Student: The target is Hypoxic response protein 1 from Archaea, possibly just one domain of it. Where does the binder, a nanobody, sit?

Target: MQSVKISEVMTKKVLTVDPATSLGETARKMYENRIGCLVVVEENRCVGIITERDFVRLFYQRIDPDSRVGEYMTKPAVTVSEDASVNEARNIMETHSIRHLPVVDRRGSLVGVVSIRDIFERVITLI

Starting nanobody: QVQLVESGGGLVQPGRSLRLSCAASGYSVSFFTQAWYRQAPGKQRELVASINSDGITNYADSVKGRFTISRDNGKNTVYLQMNSLKPEDTAVYYCNVALVDYWGQGTQVTVSS

The predicted pose of the binder on its target:
Amino acid sequence: MQSVKISEVMTKKVLTVDPATSLGETARKMYENRIGCLVVVEENRCVGIITERDFVRLFYQRIDPDSRVGEYMTKPAVTVSEDASVNEARNIMETHSIRHLPVVDRRGSLVGVVSIRDIFERVITLI
Amino acid sequence: QVQLVESGGGLVQPGRSLRLSCAASGYSVSFFTQAWYRQAPGKQRELVASINSDGITNYADSVKGRFTISRDNGKNTVYLQMNSLKPEDTAVYYCNVALVDYWGQGTQVTVSS
Repeated sequence: MQSVKISEVMTKKVLTVDPATSLGETARKMYENRIGCLVVVEENRCVGIITERDFVRLFYQRIDPDSRVGEYMTKPAVTVSEDASVNEARNIMETHSIRHLPVVDRRGSLVGVVSIRDIFERVITLI
Repeated sequence: QVQLVESGGGLVQPGRSLRLSCAASGYSVSFFTQAWYRQAPGKQRELVASINSDGITNYADSVKGRFTISRDNGKNTVYLQMNSLKPEDTAVYYCNVALVDYWGQGTQVTVSS
């Protein structure tokens, strides 16, 4: 269990947007690709994250869909190393009350994203 | 399959006690934070108590000193001991794995004279 690395459970084909992308275009990309989380990237760095749960809030708050994602994304993004264990990632998610973590390499470059559900599903297949 | 099964609810008089059980299968209760929530008619579901993987507990102010969450890893079961019950504790009680969308069906607790 503790020896399982995040790289073994993460989603490797991470769709991204830049901070200037509109909220509407961001939502369209999430809907069309059936993903619950988009990482916001600038010059190969993870600068934030936005999730379906964020869009529920933005909709309730009547935020203009032409607004830039960079203004409403979670920033700075809490991230985890690709070499980290599932225990480390779970601790981070629980400590920050978050369900998604961008995964970075040693240079800080985005290599994946992992969710608490990904960890949960992996853990139950080990048991 | 992952399952959470709550039990131990019932109708009791004010001042009495109940112990709720959440039997889990398909995962280990020791790895994730486990929680009890409750929902009274017409109200939002609220956190009652949680216990993390290190055994650290947290409680809603309305139940502190009366309720105790515990976990038996050998039986893969989470408990909620509910003492000094009040009519305001009337609700359906649910167990849950924190941050994950697995919920039991709930068990009804009714505190009435």

Tutor: It sits against the target's helical stretches V86 to E94 and I116 to V123, and neighboring loops. Numbering runs sequentially along each chain, not by an antibody scheme. All structures and binding effects here are predicted rather than measured.

Student: What does G26K/A98K do to the nanobody?

Tutor: G26 in CDR1 grazes target I124, while A98 in CDR3 has no steady partner. The modelled interface improves, making this the working design. K26 has no lasting contact and K98 only brushes target E94, but binder Y27 and F31 gain packing as V2, V97 and L99 lose some. The loops may settle differently, though neither change can be credited alone.

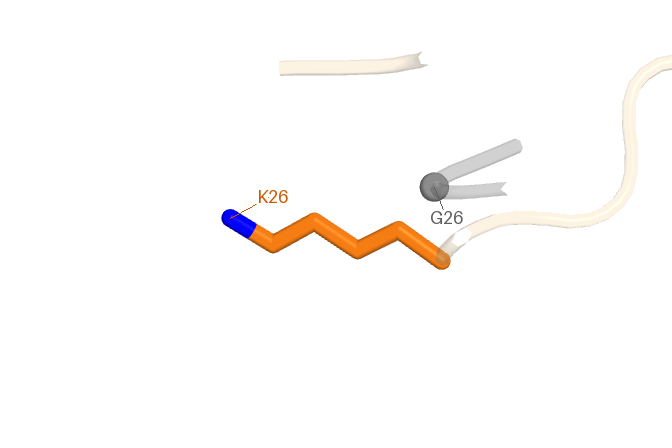
G26K is shown with no target residue near enough to draw; close-ups color old side chains gray, new ones orange and target residues blue. Dashes in these pictures mark polar contacts in a single prediction; the description keeps to bonds found in a majority of the models.

Student: What about T33W/L99Y?

Tutor: T33 in CDR1 hydrogen-bonds to target E94 through both backbone and side chain. L99 in CDR3 lies against target M93, E94 and I116, with a backbone hydrogen bond to target R99. The calculation strongly disfavors this variant. It yields no reliable placement, perhaps because the rings crowd a close-fitting region.

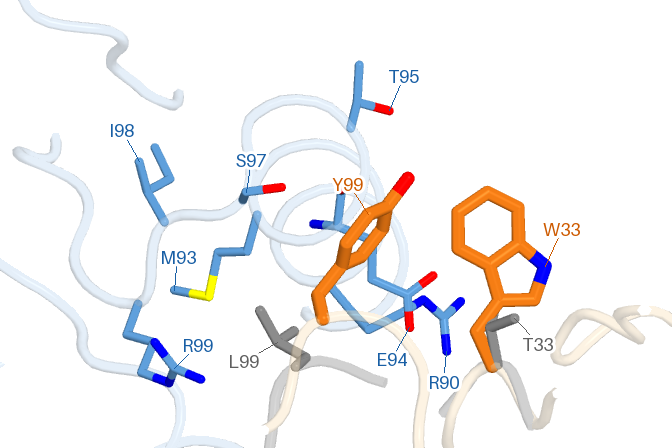
T33W/L99Y is overlaid on the earlier pose near target M93, E94 and R99.

Student: And S28I?

Tutor: S28 in CDR1 lightly touches target F120 and I127. This variant is a poorer predicted binder. I28 rests against target F120, and packing is added elsewhere, so the contacts do not explain the result.

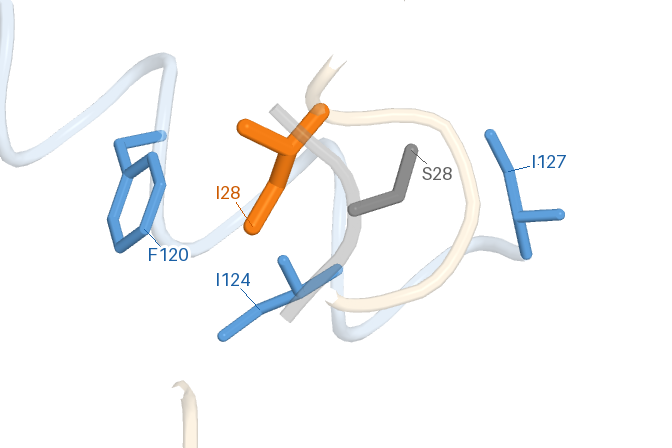
S28I appears beside target F120, I124 and I127.

Student: How does T33I/L99F fare?

Tutor: It replaces the threonine bonded to target E94 and the leucine against target M93 and I116. The modelled interface deteriorates sharply, leaving no dependable pose. Both replacements are hydrophobic, so the missing hydroxyl, the altered shape or both may be responsible.

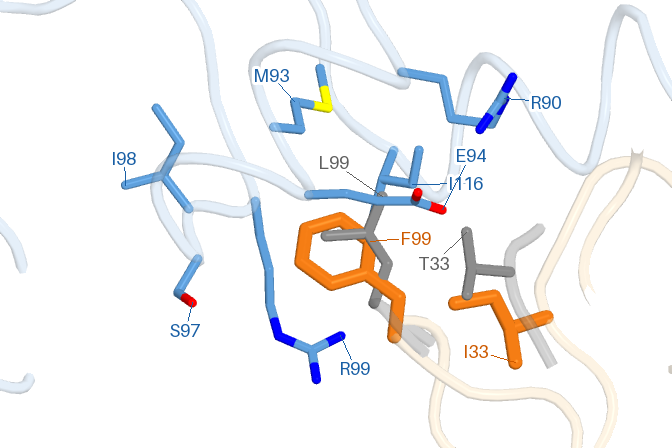
T33I/L99F is shown with target M93, E94 and I116.

Student: What happens with S53R/L99V?

Tutor: S53 in CDR2 hydrogen-bonds to target R90, and binder L99 reaches target M93, E94 and I116. The result is a much poorer predicted binder whose position is uncertain. Arginine could repel target R90, and valine may fall short of leucine's partners, but these effects cannot be separated.

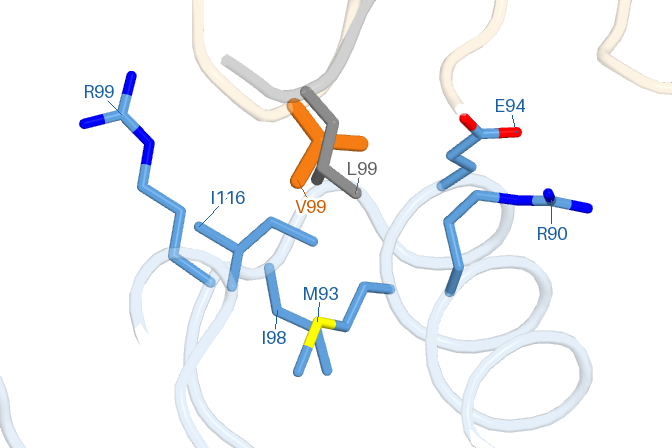
L99V is shown among target M93, E94 and I116.

Student: And T33D/L99M?

Tutor: Both original residues meet target E94, with the leucine also touching M93 and I116. This pair is heavily disfavored by the calculation, and no trustworthy pose emerges. Aspartate would put negative charge beside a glutamate, while flexible methionine may not reproduce leucine's branched fit.

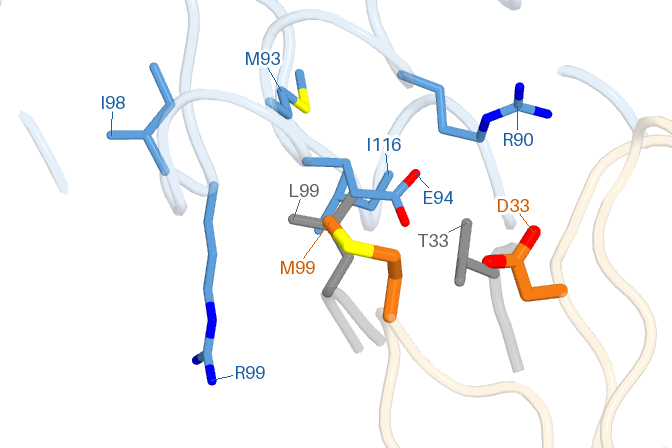
T33D/L99M appears with target M93, E94 and I116.

Student: What does F31V do?

Tutor: F31 in CDR1 spreads across target M1, V86, N87, R90, I119 and V123, and its backbone bonds to R90. The modelled interface deteriorates. V31 merely grazes target R90, and binder S53 loses its bond to that arginine. Valine is probably too small to span the patch.

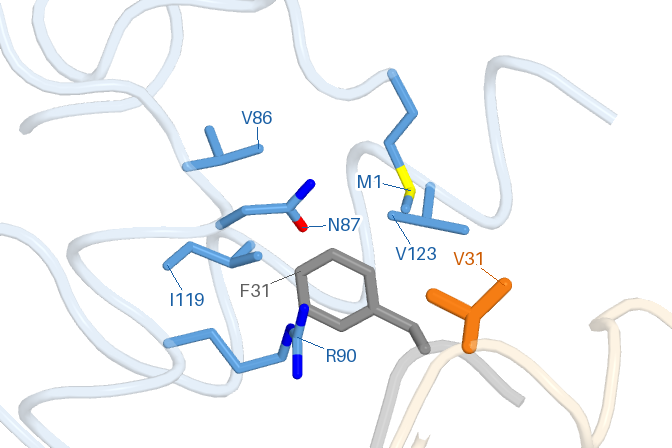
F31V is shown against target V86, N87, R90, I119 and V123.

Student: How about Y27L/D54N?

Tutor: Y27 in CDR1 leans on target I124, while D54 in CDR2 has no steady contact. Together the changes give a far poorer predicted binder. L27 lies against target F120 instead, as does binder V2, and N54 remains unengaged. These modest shifts do not account for so large a decline.

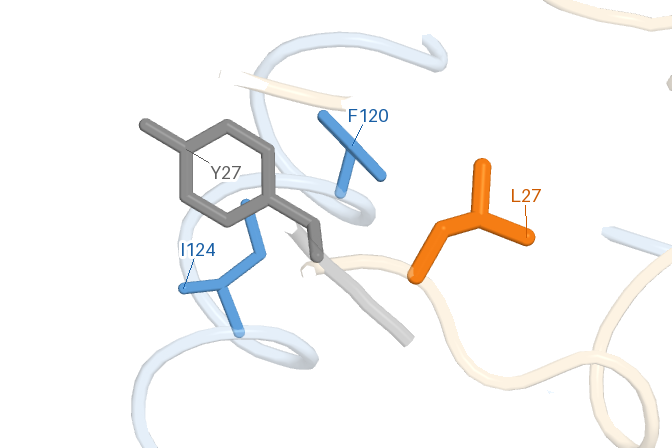
Y27L appears beside target F120 and I124.

Student: What about T33H alone?

Tutor: The threonine holds target E94 through backbone and side chain, and the calculation disfavors replacing it. H33 keeps the backbone bond and rests against that glutamate, but the side-chain bond disappears. Packing seems an inadequate substitute for the hydroxyl's bond.

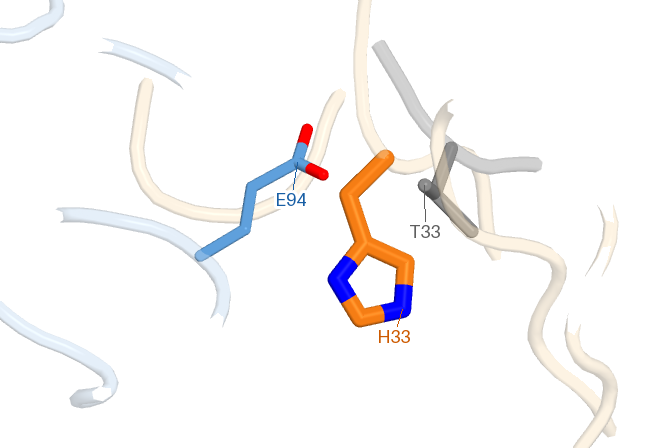
T33H is shown with target E94.

Student: And S53E?

Tutor: The serine's partner is target R90. With glutamate, the design is a poorer predicted binder, even though E53 forms a salt bridge with that arginine and hydrogen bonds to target Q2 and N87. The cost of stripping water from a charged group may outweigh those gains.

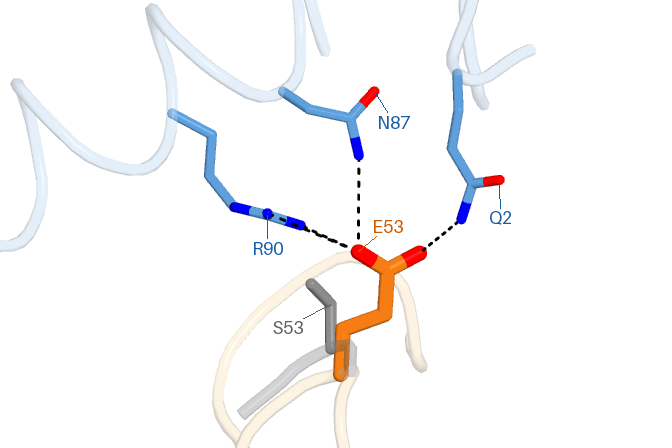
S53E appears with target Q2, N87 and R90.

Student: How does F31L compare with the working design?

Tutor: The phenylalanine covers the patch around target V86, I119 and V123. This change is disfavored by the calculation. L31 retains the backbone bond to target R90 but none of the packing. As with valine, hydrophobic character without the ring's reach appears insufficient.

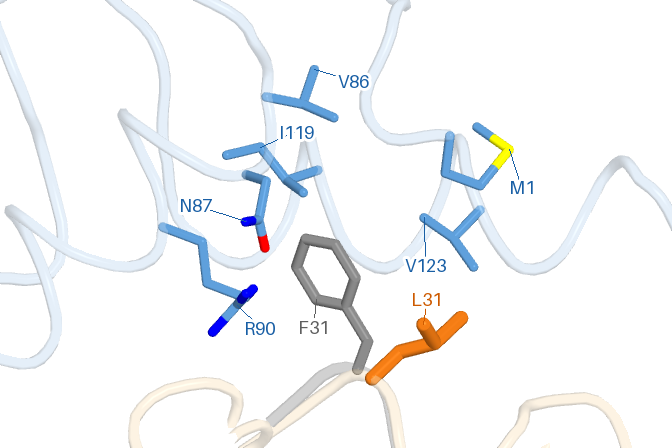
F31L is shown against target V86, R90, I119 and V123.

Student: What happens with Y102L?

Tutor: Y102 in CDR3 only skims target F120 in the working design. The modelled interface improves, and the change is carried forward. L102 settles against target F120, as does binder V2, while binder F32 and L99 gain target I119 and S97, respectively. A compact nonpolar side chain may let the surfaces fit more closely.

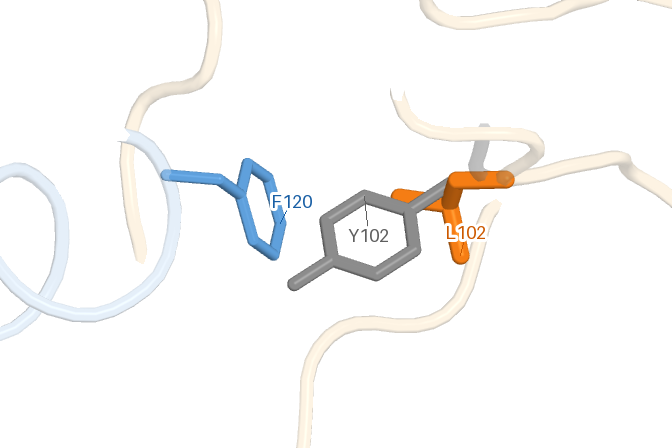
Y102L appears beside target F120, with the old binder overlaid on the new pose.

Student: And L99D?

Tutor: The leucine now contacts target M93, E94, S97, R99 and I116. The calculation strongly disfavors aspartate and gives no reliable arrangement. Burying an acid near methionine, isoleucine and another acid is probably costly.

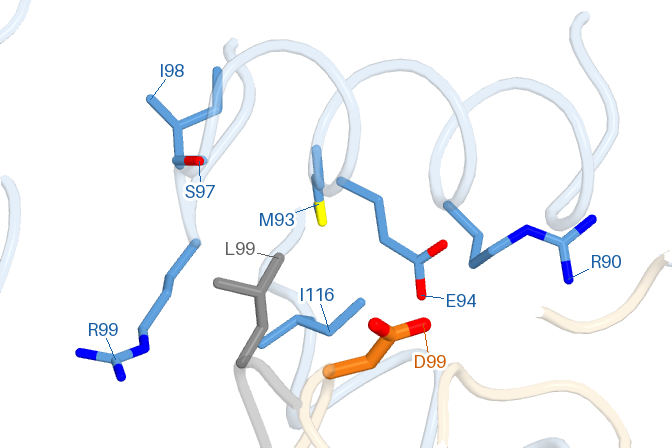
L99D is overlaid on the earlier pose near target M93, E94 and I116.

Student: What does K26F/Y27K do?

Tutor: K26 has no steady partner, and Y27 rests on target I124. This variant is a better predicted binder and becomes the working design. F26 nestles against target F120, I124 and L126. Binder K27 and S25 form backbone-to-backbone hydrogen bonds with target T125 and I127, respectively, although some packing on target R90 and R99 is lost. The pair seems to secure the target's tail through nonpolar packing and strand-like pairing.

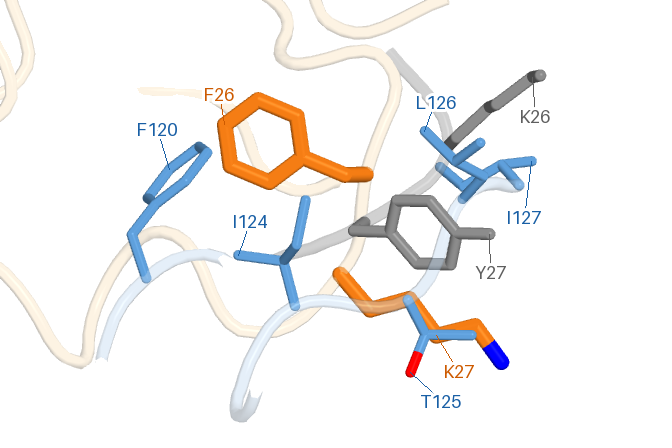
K26F/Y27K is shown with target F120 and I124 through I127.

Student: How about K27Y/V100L?

Tutor: K27 pairs with the backbone of target T125. V100 in CDR3 touches target F120 and makes a backbone bond to target R117. Here the modelled interface deteriorates. Y27 keeps the pairing and adds packing against target T125 and I127, while L100 still meets target F120 but loses the R117 bond. Leucine may displace CDR3, though either change could be responsible.

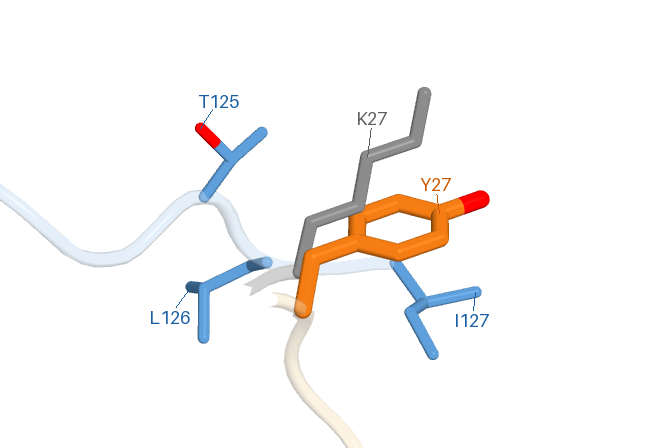
K27Y appears alongside target T125, L126 and I127.

Student: And F31W/T33Y?

Tutor: F31 covers target V86, N87, R90, I119 and V123, and T33 bonds to target E94. A much poorer predicted binder results. W31 keeps the patch and adds a hydrogen bond to target N87, but Y33 hardly meets target E94, and the backbone pairing with the tail disappears. The added bulk may shift CDR1 as a whole.

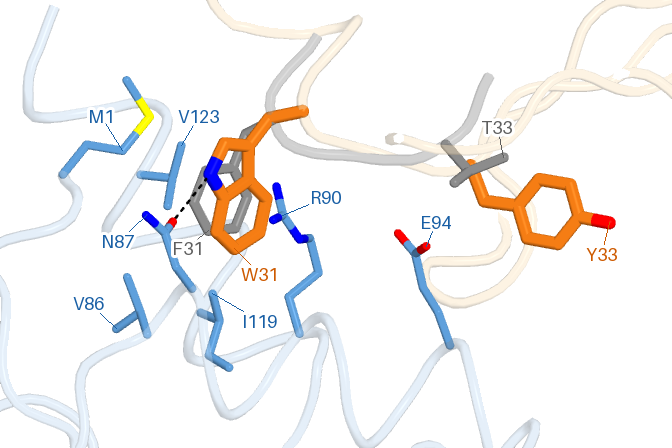
F31W/T33Y is shown with target N87, R90, E94 and V123.

Student: What about F32Y?

Tutor: F32 in CDR1 sits against target I116, I119 and F120. The modelled interface deteriorates greatly. Y32 keeps target I116 and F120 but loses I119, and binder L99 loses target S97. The added hydroxyl is probably hard to accommodate in this nonpolar spot.

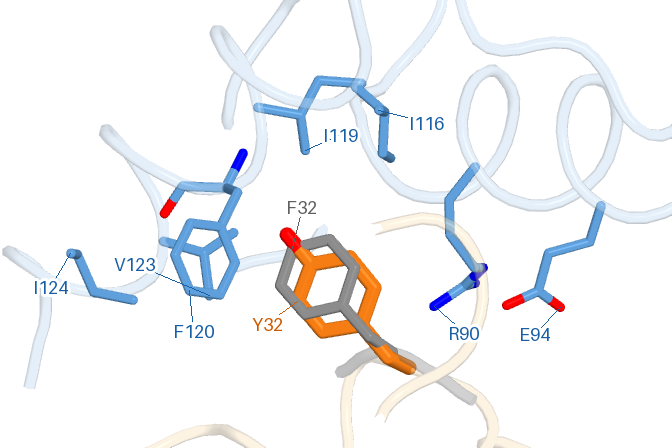
F32Y appears among target I116, I119 and F120.

Student: Which design comes out best overall?

Tutor: The one carrying G26F/Y27K/A98K/Y102L relative to the start. It is a far better predicted binder, with a confidently modelled interface.

Final nanobody: QVQLVESGGGLVQPGRSLRLSCAASFKSVSFFTQAWYRQAPGKQRELVASINSDGITNYADSVKGRFTISRDNGKNTVYLQMNSLKPEDTAVYYCNVKLVDLWGQGTQVTVSS

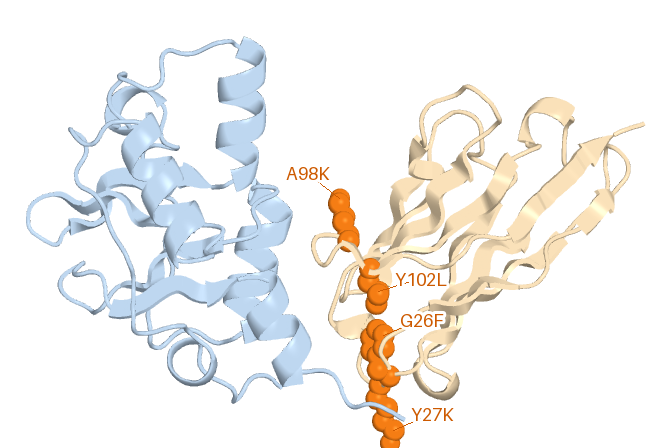
The final complex shows the target in pale blue and the binder in pale orange, with side chains that differ from the start as orange spheres.

Student: So what does this target want from a binder?

Tutor: The predictions favor a closely fitted nonpolar core: binder F31 across target V86, I119 and V123, binder F32 against target I116, I119 and F120, and binder L99 beside target M93 and I116. Alongside it, they favor small hydroxyl side chains, with binder T33 bonding to target E94 and binder S53 to target R90.

Toward the target's tail, they favor binder F26 together with K27, combining ring packing with backbone pairing. Binder V100 links to target R117 and F120, and leucine is preferred to tyrosine at binder position 102, although it is not among the final design's main contacts.

In the binder, the calculations argue against smaller aliphatic residues at 31, a hydroxyl on the ring at 32, rings at 33, and acids at 53 or 99. Extra contacts alone do not ensure better predicted binding.